Reshaping a nanobody against a DUF1963 protein

The surface this nanobody covers is built largely from loops: an arginine-bearing stretch near the target's N-terminus, an alanine-rich run near its C-terminus and some acidic patches, with hydrophobic side chains from neighbouring strands among them. The target is a DUF1963 domain-containing protein from Novosphingobium chloroacetimidivorans, possibly just one domain of it. However plausible they look, all structures and binding effects here are computed, not measured.

Target sequence: MAIDWQKLPERGSALPFNGDQVLLAVPNRLASGRTDPDFPYELHLARWDDDEGMWATNETDDETDGILWLAAAAPTFWAEIDLPY

Starting nanobody: QVQLVESGGGSVQAGGSLRLSCAASGSISDFLSMAWFRQAPGKGREGVAVISYAPYYADAVKGRFTISQDNAKNTLYLQMNSLKPEDTAMYYCAAERYYSSPFVRSPFSNLDYWGQGTQVTVSS

Structure prediction before any mutation:
Amino acid sequence: MAIDWQKLPERGSALPFNGDQVLLAVPNRLASGRTDPDFPYELHLARWDDDEGMWATNETDDETDGILWLAAAAPTFWAEIDLPY
Amino acid sequence: QVQLVESGGGSVQAGGSLRLSCAASGSISDFLSMAWFRQAPGKGREGVAVISYAPYYADAVKGRFTISQDNAKNTLYLQMNSLKPEDTAMYYCAAERYYSSPFVRSPFSNLDYWGQGTQVTVSS
């Protein structure tokens, strides 16, 4: 089965999901702003945190020992995740 | 180069309203995020509001300020209601076009374009 990637909305548009954990595709960008053709994406499990205005990943920021946060605009695609049965 | 130009500042009595505008020389749809910041005399610059999927506001302005955009007019807005003397500051429009890291510690991170500012003065 292929992951059903959905494009995240542009600035000013509401997210099409409600606080659930999703799979995010974060492009690996070159200095030019274009996506790296060899390693185009990093994948992250995260939820949107309205109170912080950022994506909360399941990872720890090694310097703060807190949540590793993704910027709102960092991911470009998202997918629902099916938990193991 | 993209330029951001703020307008709409001025003097107002406490409890009043102002609307700030930020015009961009390039299309605002090309920015990853857009934000308003402010700086009071002798203080550091602080984030006020940023728009991405939903508006995000600093606690001090929640319920009083509204960030919005009009892509057809290529303009970002900040509607400021119920103004207080503590809101007195130079207000700056800011935008993110390129970012150095996807990982951040504040929703006000990665702003790499800045306007010159517009003064807001709230008298009691």
């Amino acid at each position: 089965m292929a992951i059903d990637w959905q494009k995240l909305p542009e600035r000013g548009s509401a997210l099409p999901f409600n606080g659930d954990q999703v799979l995010l595709a974060v492009p690996n960008r070159l200095a030019s702003g274009r996506t790296d053709p060899d390693f185009p994406y990093e994948l992250h499990l995260a939820r949107w945190d309205d109170d912080e205005g950022m994506w909360a990943t399941n990872e720890t920021d090694d310097e703060t020992d807190g949540i590793l946060w993704l910027a709102a605009a960092a991911p470009t695609f998202w997918a629902e995740i099916d938990l193991p049965y | 180069q993209v330029q951001l130009v703020e307008s709409g500042g001025g003097s107002v009595q406490a409890g009043g309203s102002l609307r700030l505008s930020c015009a961009a020389s390039g299309s605002i749809s090309d920015f990853l995020s857009m934000a308003w910041f402010r700086q009071a005399p002798g203080k550091g610059r602080e984030g006020v509001a940023v728009i991405s999927y939903a508006p995000y506001y600093a606690d001090a302005v929640k319920g009083r300020f509204t960030i919005s955009q009009d892509n057809a007019k290529n303009t970002l807005y900040l509607q400021m209601n119920s103004l207080k003397p503590e809101d007195t500051a130079m207000y700056y429009c800011a935008a993110e076009r390129y970012y150095s890291s996807p990982f951040v510690r504040s929703p006000f991170s990665n702003l790499d374009y800045w306007g010159q500012g517009t003064q807001v003065t709230v008298s009691s």

Numbering runs sequentially along each chain, without an antibody scheme. Each step makes replacements in the incumbent, the best design so far, and is judged against it. Replacements are always in the binder, and residues of the target are marked as such.

1. What does I51D + Y99D + P102Y + S106W do? I51 in CDR2 rests on target R11 and G12. In CDR3, Y99 lies against target R29, P102 meets target V26 and hydrogen-bonds to the target A71 backbone, and S106 grazes target M54. The set is predicted to be strongly deleterious. No reliable complex emerges, so no single replacement can be blamed.

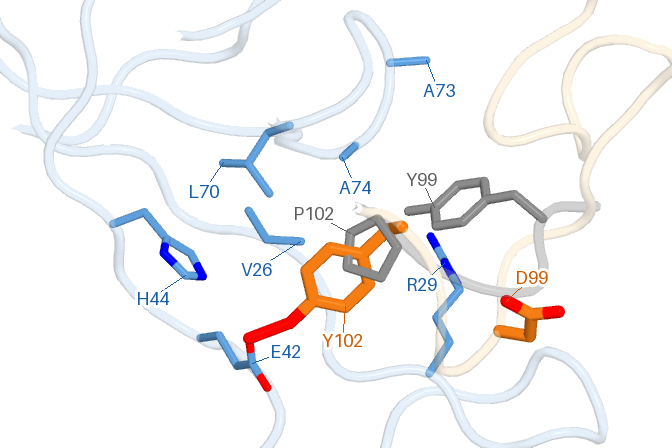
P102Y and Y99D near target V26, R29 and L70, with old side chains gray, new ones orange and target residues blue. In every panel, a dashed line is a polar contact in that particular model; some don't hold up in repeat predictions, and the text doesn't count them.

2. How does L32K + P102I fare? L32 in CDR1 leans on target A73, and P102 on target V26. The pair is predicted to be beneficial and becomes the incumbent. K32 keeps the same partner, while I102 retains the backbone bond and also reaches target L70 and A74. Binder Y53 and Y99 gain hydrogen bonds to the target backbone. A branched side chain probably fills this hydrophobic patch better, though it is not tested alone.

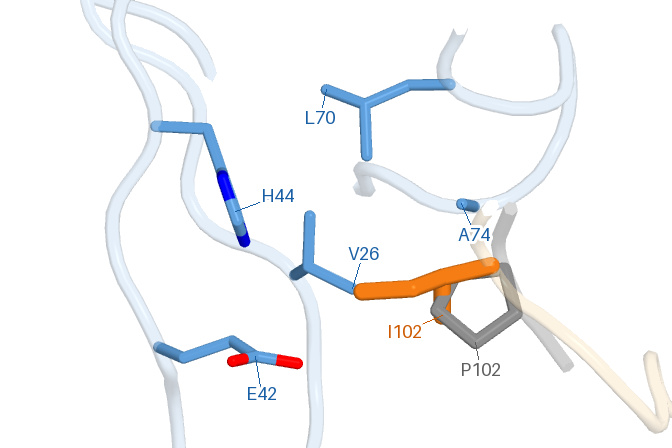
P102I beside target V26, L70 and A74.

3. What follows from K32L + Y98F + I102P + V104K? Two replacements undo step 2. In CDR3, Y98 skims target R29, while V104 sits against target M54 and A71 and pairs with the target W69 backbone. A strongly deleterious effect is predicted. F98 makes no lasting contact, P102 loses target A74, and K104 loses target M54. Thinner hydrophobic packing is a plausible cause.

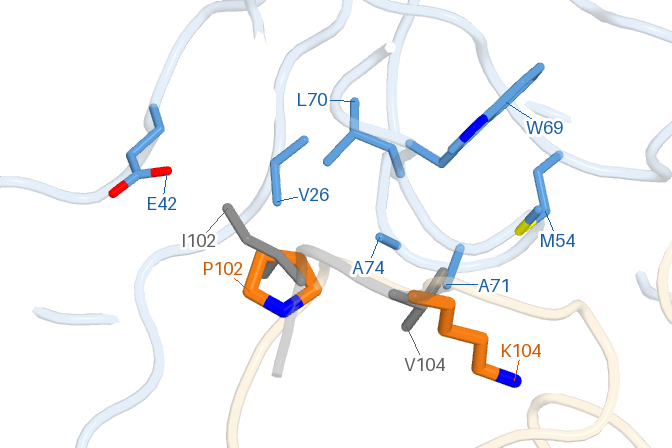
I102P and V104K among target V26, M54, L70 and A71.

4. And K32L + I102P + F103Y + V104Q? Besides the same reversions, this alters V104 and its neighbour F103, which lies on target H44, L68 and L70. The prediction is strongly deleterious. Y103 adds a hydrogen bond to target E42 and Q104 keeps valine's partners, but P102 gives up target L70 and A74. As in step 3, losing I102 and putting a polar group at 104 are both suspects.

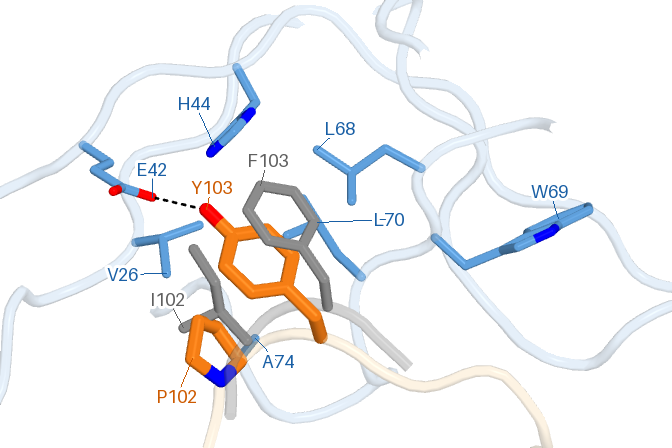
I102P and F103Y with target V26, E42, H44 and L70.

5. What about K32L + Y99L? K32 touches target A73, while Y99 touches target A74 and hydrogen-bonds to the target P27 backbone. This pair is predicted to be neutral, so the incumbent stays. L32 keeps its partner, and L99 trades the hydrogen bond for packing on both alanines, apparently an even exchange.

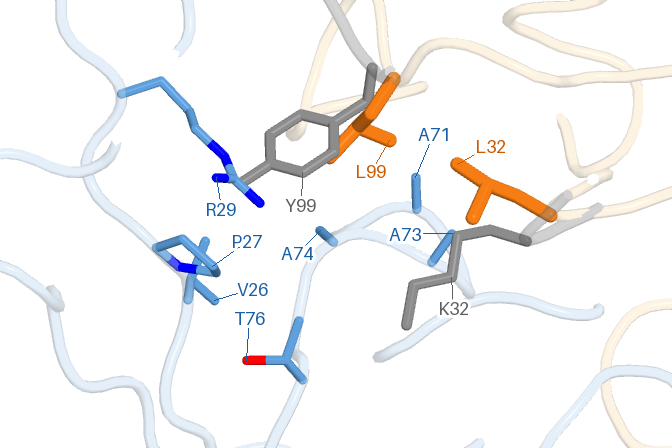
Y99L and K32L near target P27, A73 and A74.

6. How does the interface take S52H + E96W + F103E + N110W? S52 pairs with the target G12 backbone, F103 covers target H44, L68 and L70, and CDR3 residues E96 and N110 brush target A73 and A71 respectively. The combination is predicted to be severely deleterious, with no dependable binding geometry. Added bulk or a charge facing two leucines could be responsible.

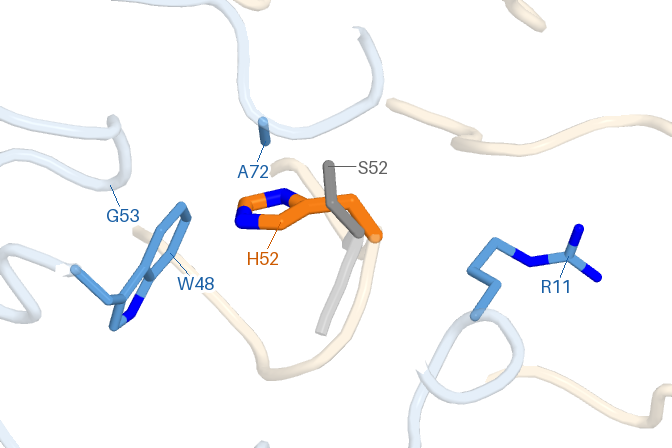
S52H laid onto the earlier design's pose, near target R11, W48 and A72.

7. What comes of Y53N + Y98T? Y53 in CDR2 nestles among target P9, L15, W48, W55 and A72, with hydrogen bonds to the target backbone. Y98 only skims target R29. The predicted effect is strongly deleterious. N53 still makes backbone bonds but packs only on target L15, and binder K32 ends up near the like-charged target R29. T98 remains peripheral, so removing the ring from its hydrophobic pocket is the likelier cause.

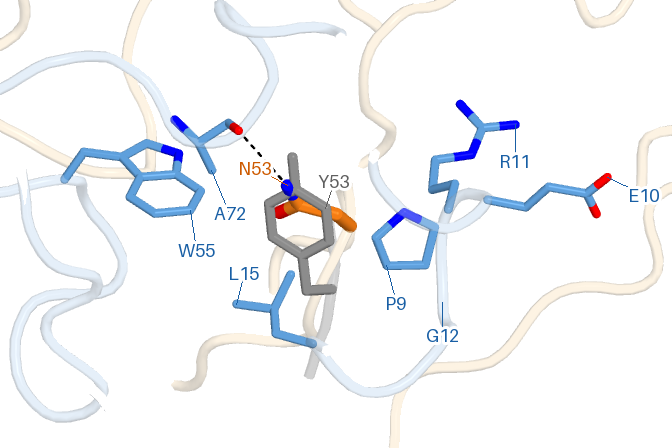
Y53N among target P9, L15, W55 and A72.

8. Where does S33W + I51Y + V104Y + P107Q lead? S33 in CDR1 grazes target R11 and A73, I51 rests on target R11 and G12, V104 on target M54 and A71, and P107 on target G53 and M54. It is predicted to be highly deleterious. The model finds no convincing placement, perhaps because four larger side chains crowd the interface.

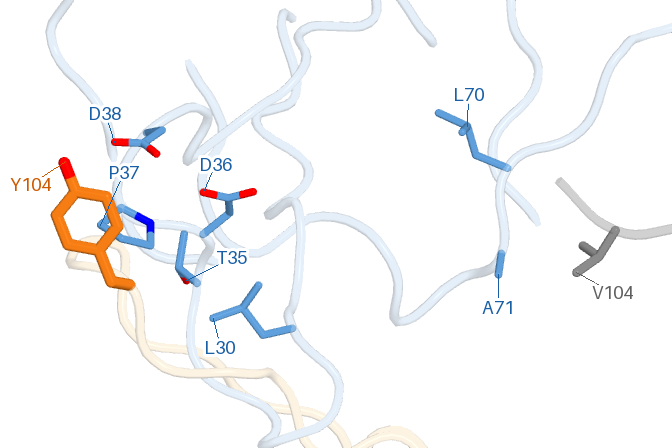
V104Y laid onto the earlier design's pose, near target L30, L70 and A71.

9. What is the effect of F31G + Y99H? F31 in CDR1 bonds to target R11 through its backbone, and Y99 contacts target P27 and A74. The prediction is neutral, and neither replacement is kept. G31 only brushes the target, and H99 moves to target G33. Binder I28 also loses its bond to target R11, but framework K73 gains bonds there, which may compensate.

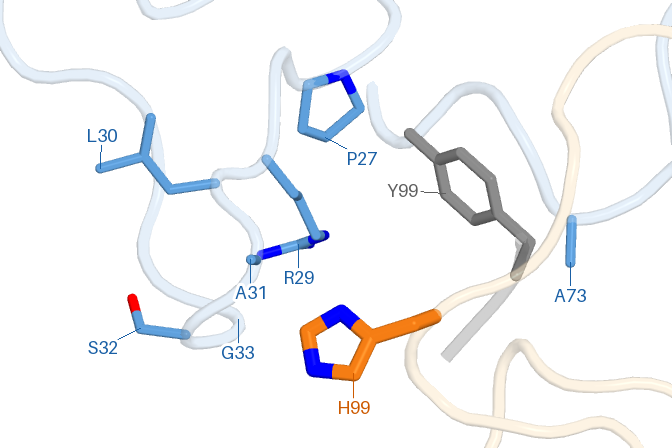
Y99H near target P27, R29 and G33.

10. What happens with S106F + P107N? S106 has slight contact with target M54, and P107 lies over target G53 and M54. Together they are predicted to be strongly deleterious. No trustworthy complex forms. Losing proline's rigidity or adding a bulky ring beside it may distort CDR3.

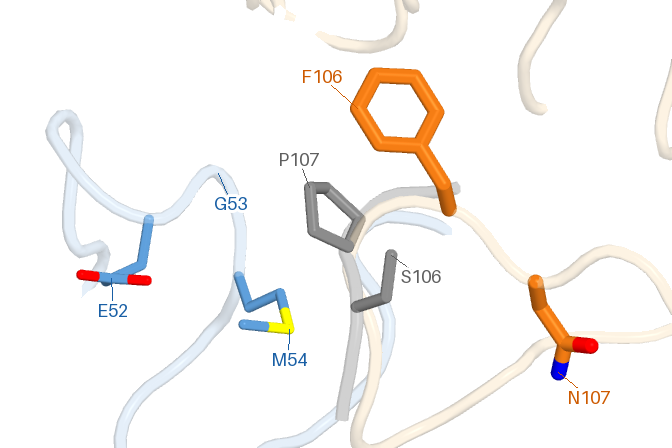
P107N and S106F laid onto the earlier design's pose, beside target E52, G53 and M54.

11. How does S29A + Y56K + V104R + R105S compare? S29 grazes target R11, Y56 in CDR2 covers target D51, E52 and G53, and V104 meets target M54 and A71. R105 forms salt bridges with target D61 and E63. This step is predicted to be strongly deleterious. A29 stays marginal, K56 bonds to the target D51 backbone and R104 keeps valine's partners, but S105 abandons the acidic patch. The lost salt bridges are the most evident explanation.

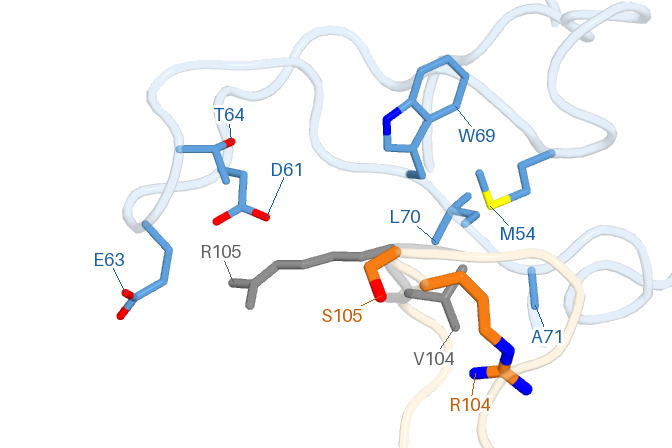
V104R and R105S with target M54, D61, E63 and W69.

12. What does S33T + I102T + R105L + S106G bring? Both serines are marginal contacts, I102 fills the patch at target V26, L70 and A74, and R105 pairs with target D61 and E63. A large deleterious effect is predicted. T102 shifts to target E42, H44 and L70 and loses its backbone bond to target A71, while L105 cannot form salt bridges. Both losses probably contribute.

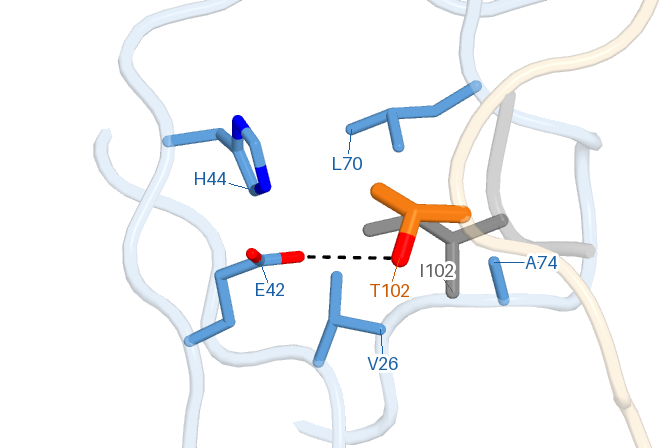
I102T among target V26, E42, H44 and L70.

13. What about S52N + E96D? S52 bonds backbone to backbone with target G12, and E96 brushes target A73. These replacements are predicted to be neutral and are dropped. N52 preserves the bond, which needs no particular side chain, and adds packing on target A72. D96 stays marginal. Contacts lost by binder Y53 and Y99 may offset the gain.

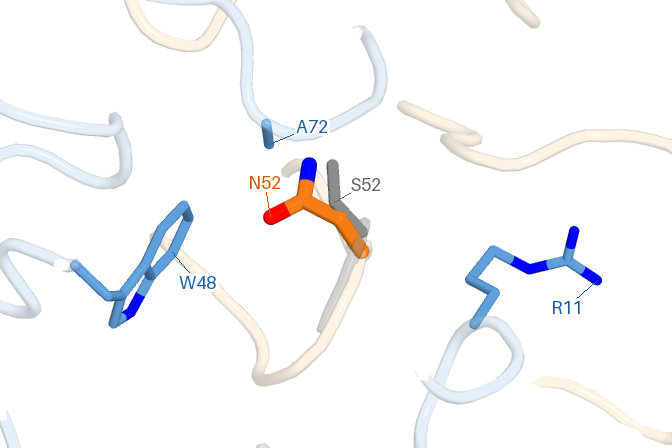
S52N near target R11, W48 and A72.

14. How does K32L + A54Q + Y99L + S109D turn out? The pair from step 5, facing target P27, A73 and A74, is joined by replacements at A54 in CDR2, which grazes target S13, and S109 in CDR3, which has no stable contact. The set is predicted to be beneficial and becomes the incumbent. Q54 packs on target A14 and hydrogen-bonds to target D50 and the target L15 backbone. Since the pair alone is neutral and D109 makes no steady contact, glutamine's long polar reach is the likeliest source.

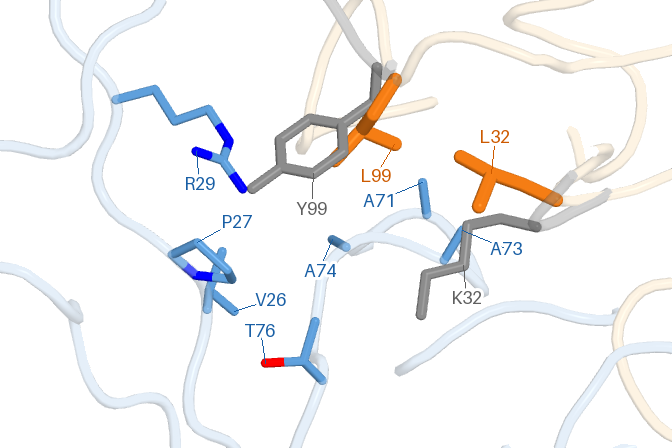
Y99L and K32L beside target P27, A73 and A74.

15. What results from F103Y + N110G? F103 lies on target H44, L68 and L70, and N110 brushes target A71. A neutral effect is predicted, leaving the incumbent in place. Y103 loses the histidine but still covers both leucines, and G110 has no steady partner. Either aromatic ring seems adequate here.

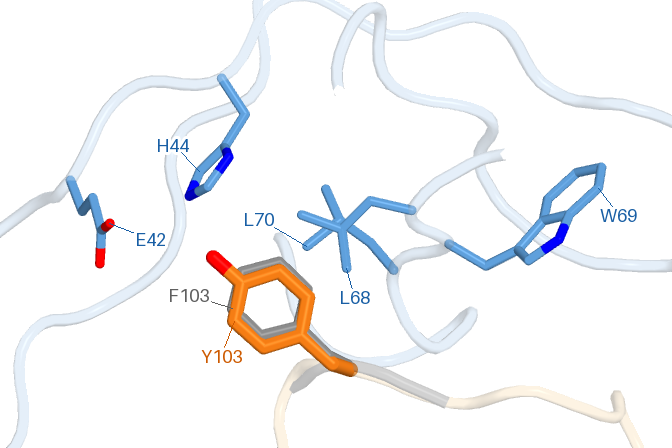
F103Y by target H44, L68 and L70.

16. And Q54F + F103R + R105L + S106F? Q54 bonds to target L15 and D50, F103 covers target L68 and L70, R105 pairs with target D61 and E63, and S106 grazes target M54. The change is predicted to be strongly deleterious. No credible complex is found, plausibly because greasy groups replace polar contacts while a charge replaces a hydrophobic one.

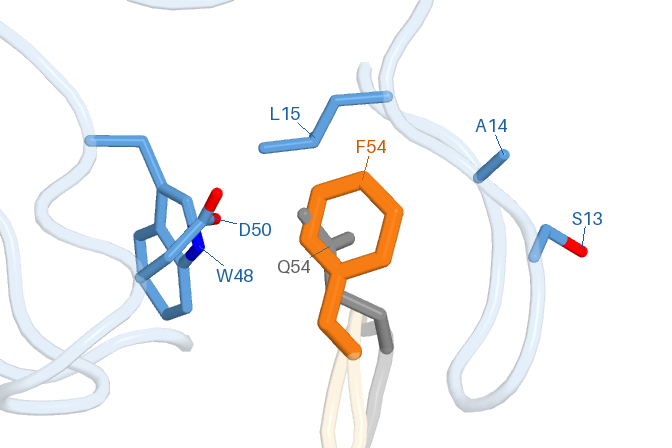
Q54F near target A14, L15 and D50.

17. What does F31W + E96L + F103Y + N110G do? It repeats the step 15 pair, facing target L68, L70 and A71, and also alters F31, whose backbone bonds to target R11, and E96, which brushes target A73. This set is predicted to be beneficial and is kept. Y103 and G110 behave as before, pointing to W31, L96 or their combination with that pair. Both keep their predecessors' contacts, and although framework Q69 now packs on target R11, the contacts do not clearly explain the gain.

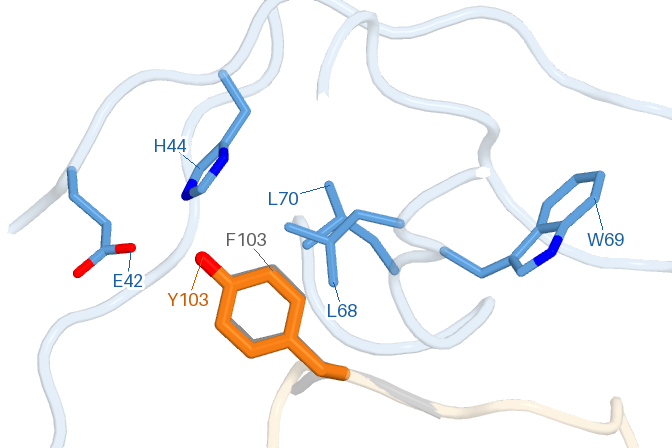
F103Y with target E42, H44, L68 and L70.

The step 17 design is the best overall, with a confidently modelled interface and a large predicted improvement over the start. It carries F31W + A54Q + E96L + Y99L + P102I + F103Y + S109D + N110G, with leucine restored at 32.

Final nanobody: QVQLVESGGGSVQAGGSLRLSCAASGSISDWLSMAWFRQAPGKGREGVAVISYQPYYADAVKGRFTISQDNAKNTLYLQMNSLKPEDTAMYYCAALRYLSSIYVRSPFDGLDYWGQGTQVTVSS

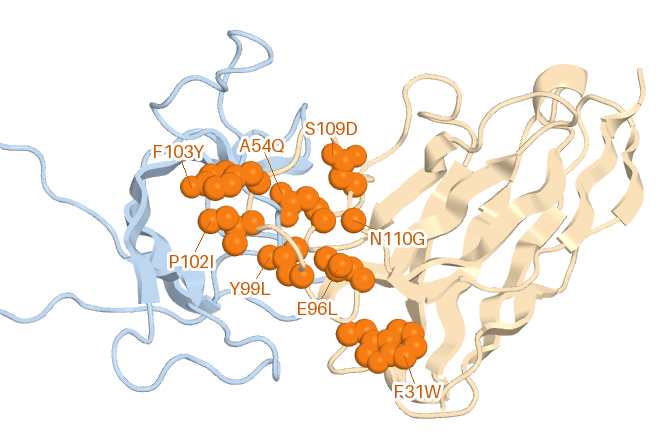
The whole final complex, with the target pale blue, the binder pale orange and side chains that differ from the start as orange spheres.

For this target, the predictions favor two main areas of contact. In CDR2, they favor tyrosine at 53 in the pocket lined by target L15, W48 and W55, and glutamine at 54 reaching target D50, while CDR1 and the framework hydrogen-bond to target R11. In CDR3, they favor isoleucine at 102 against target V26, L70 and A74, phenylalanine or tyrosine at 103 over the target's leucines, valine at 104 by target M54, arginine at 105 for target D61 and E63, and proline at 107. Positions 32 and 99 accept more variety. The changes to avoid, all tested only in combinations, are shrinking 53, putting polar or charged groups at 102 or 104, charging 103, removing the charge at 105 and adding bulk at 106.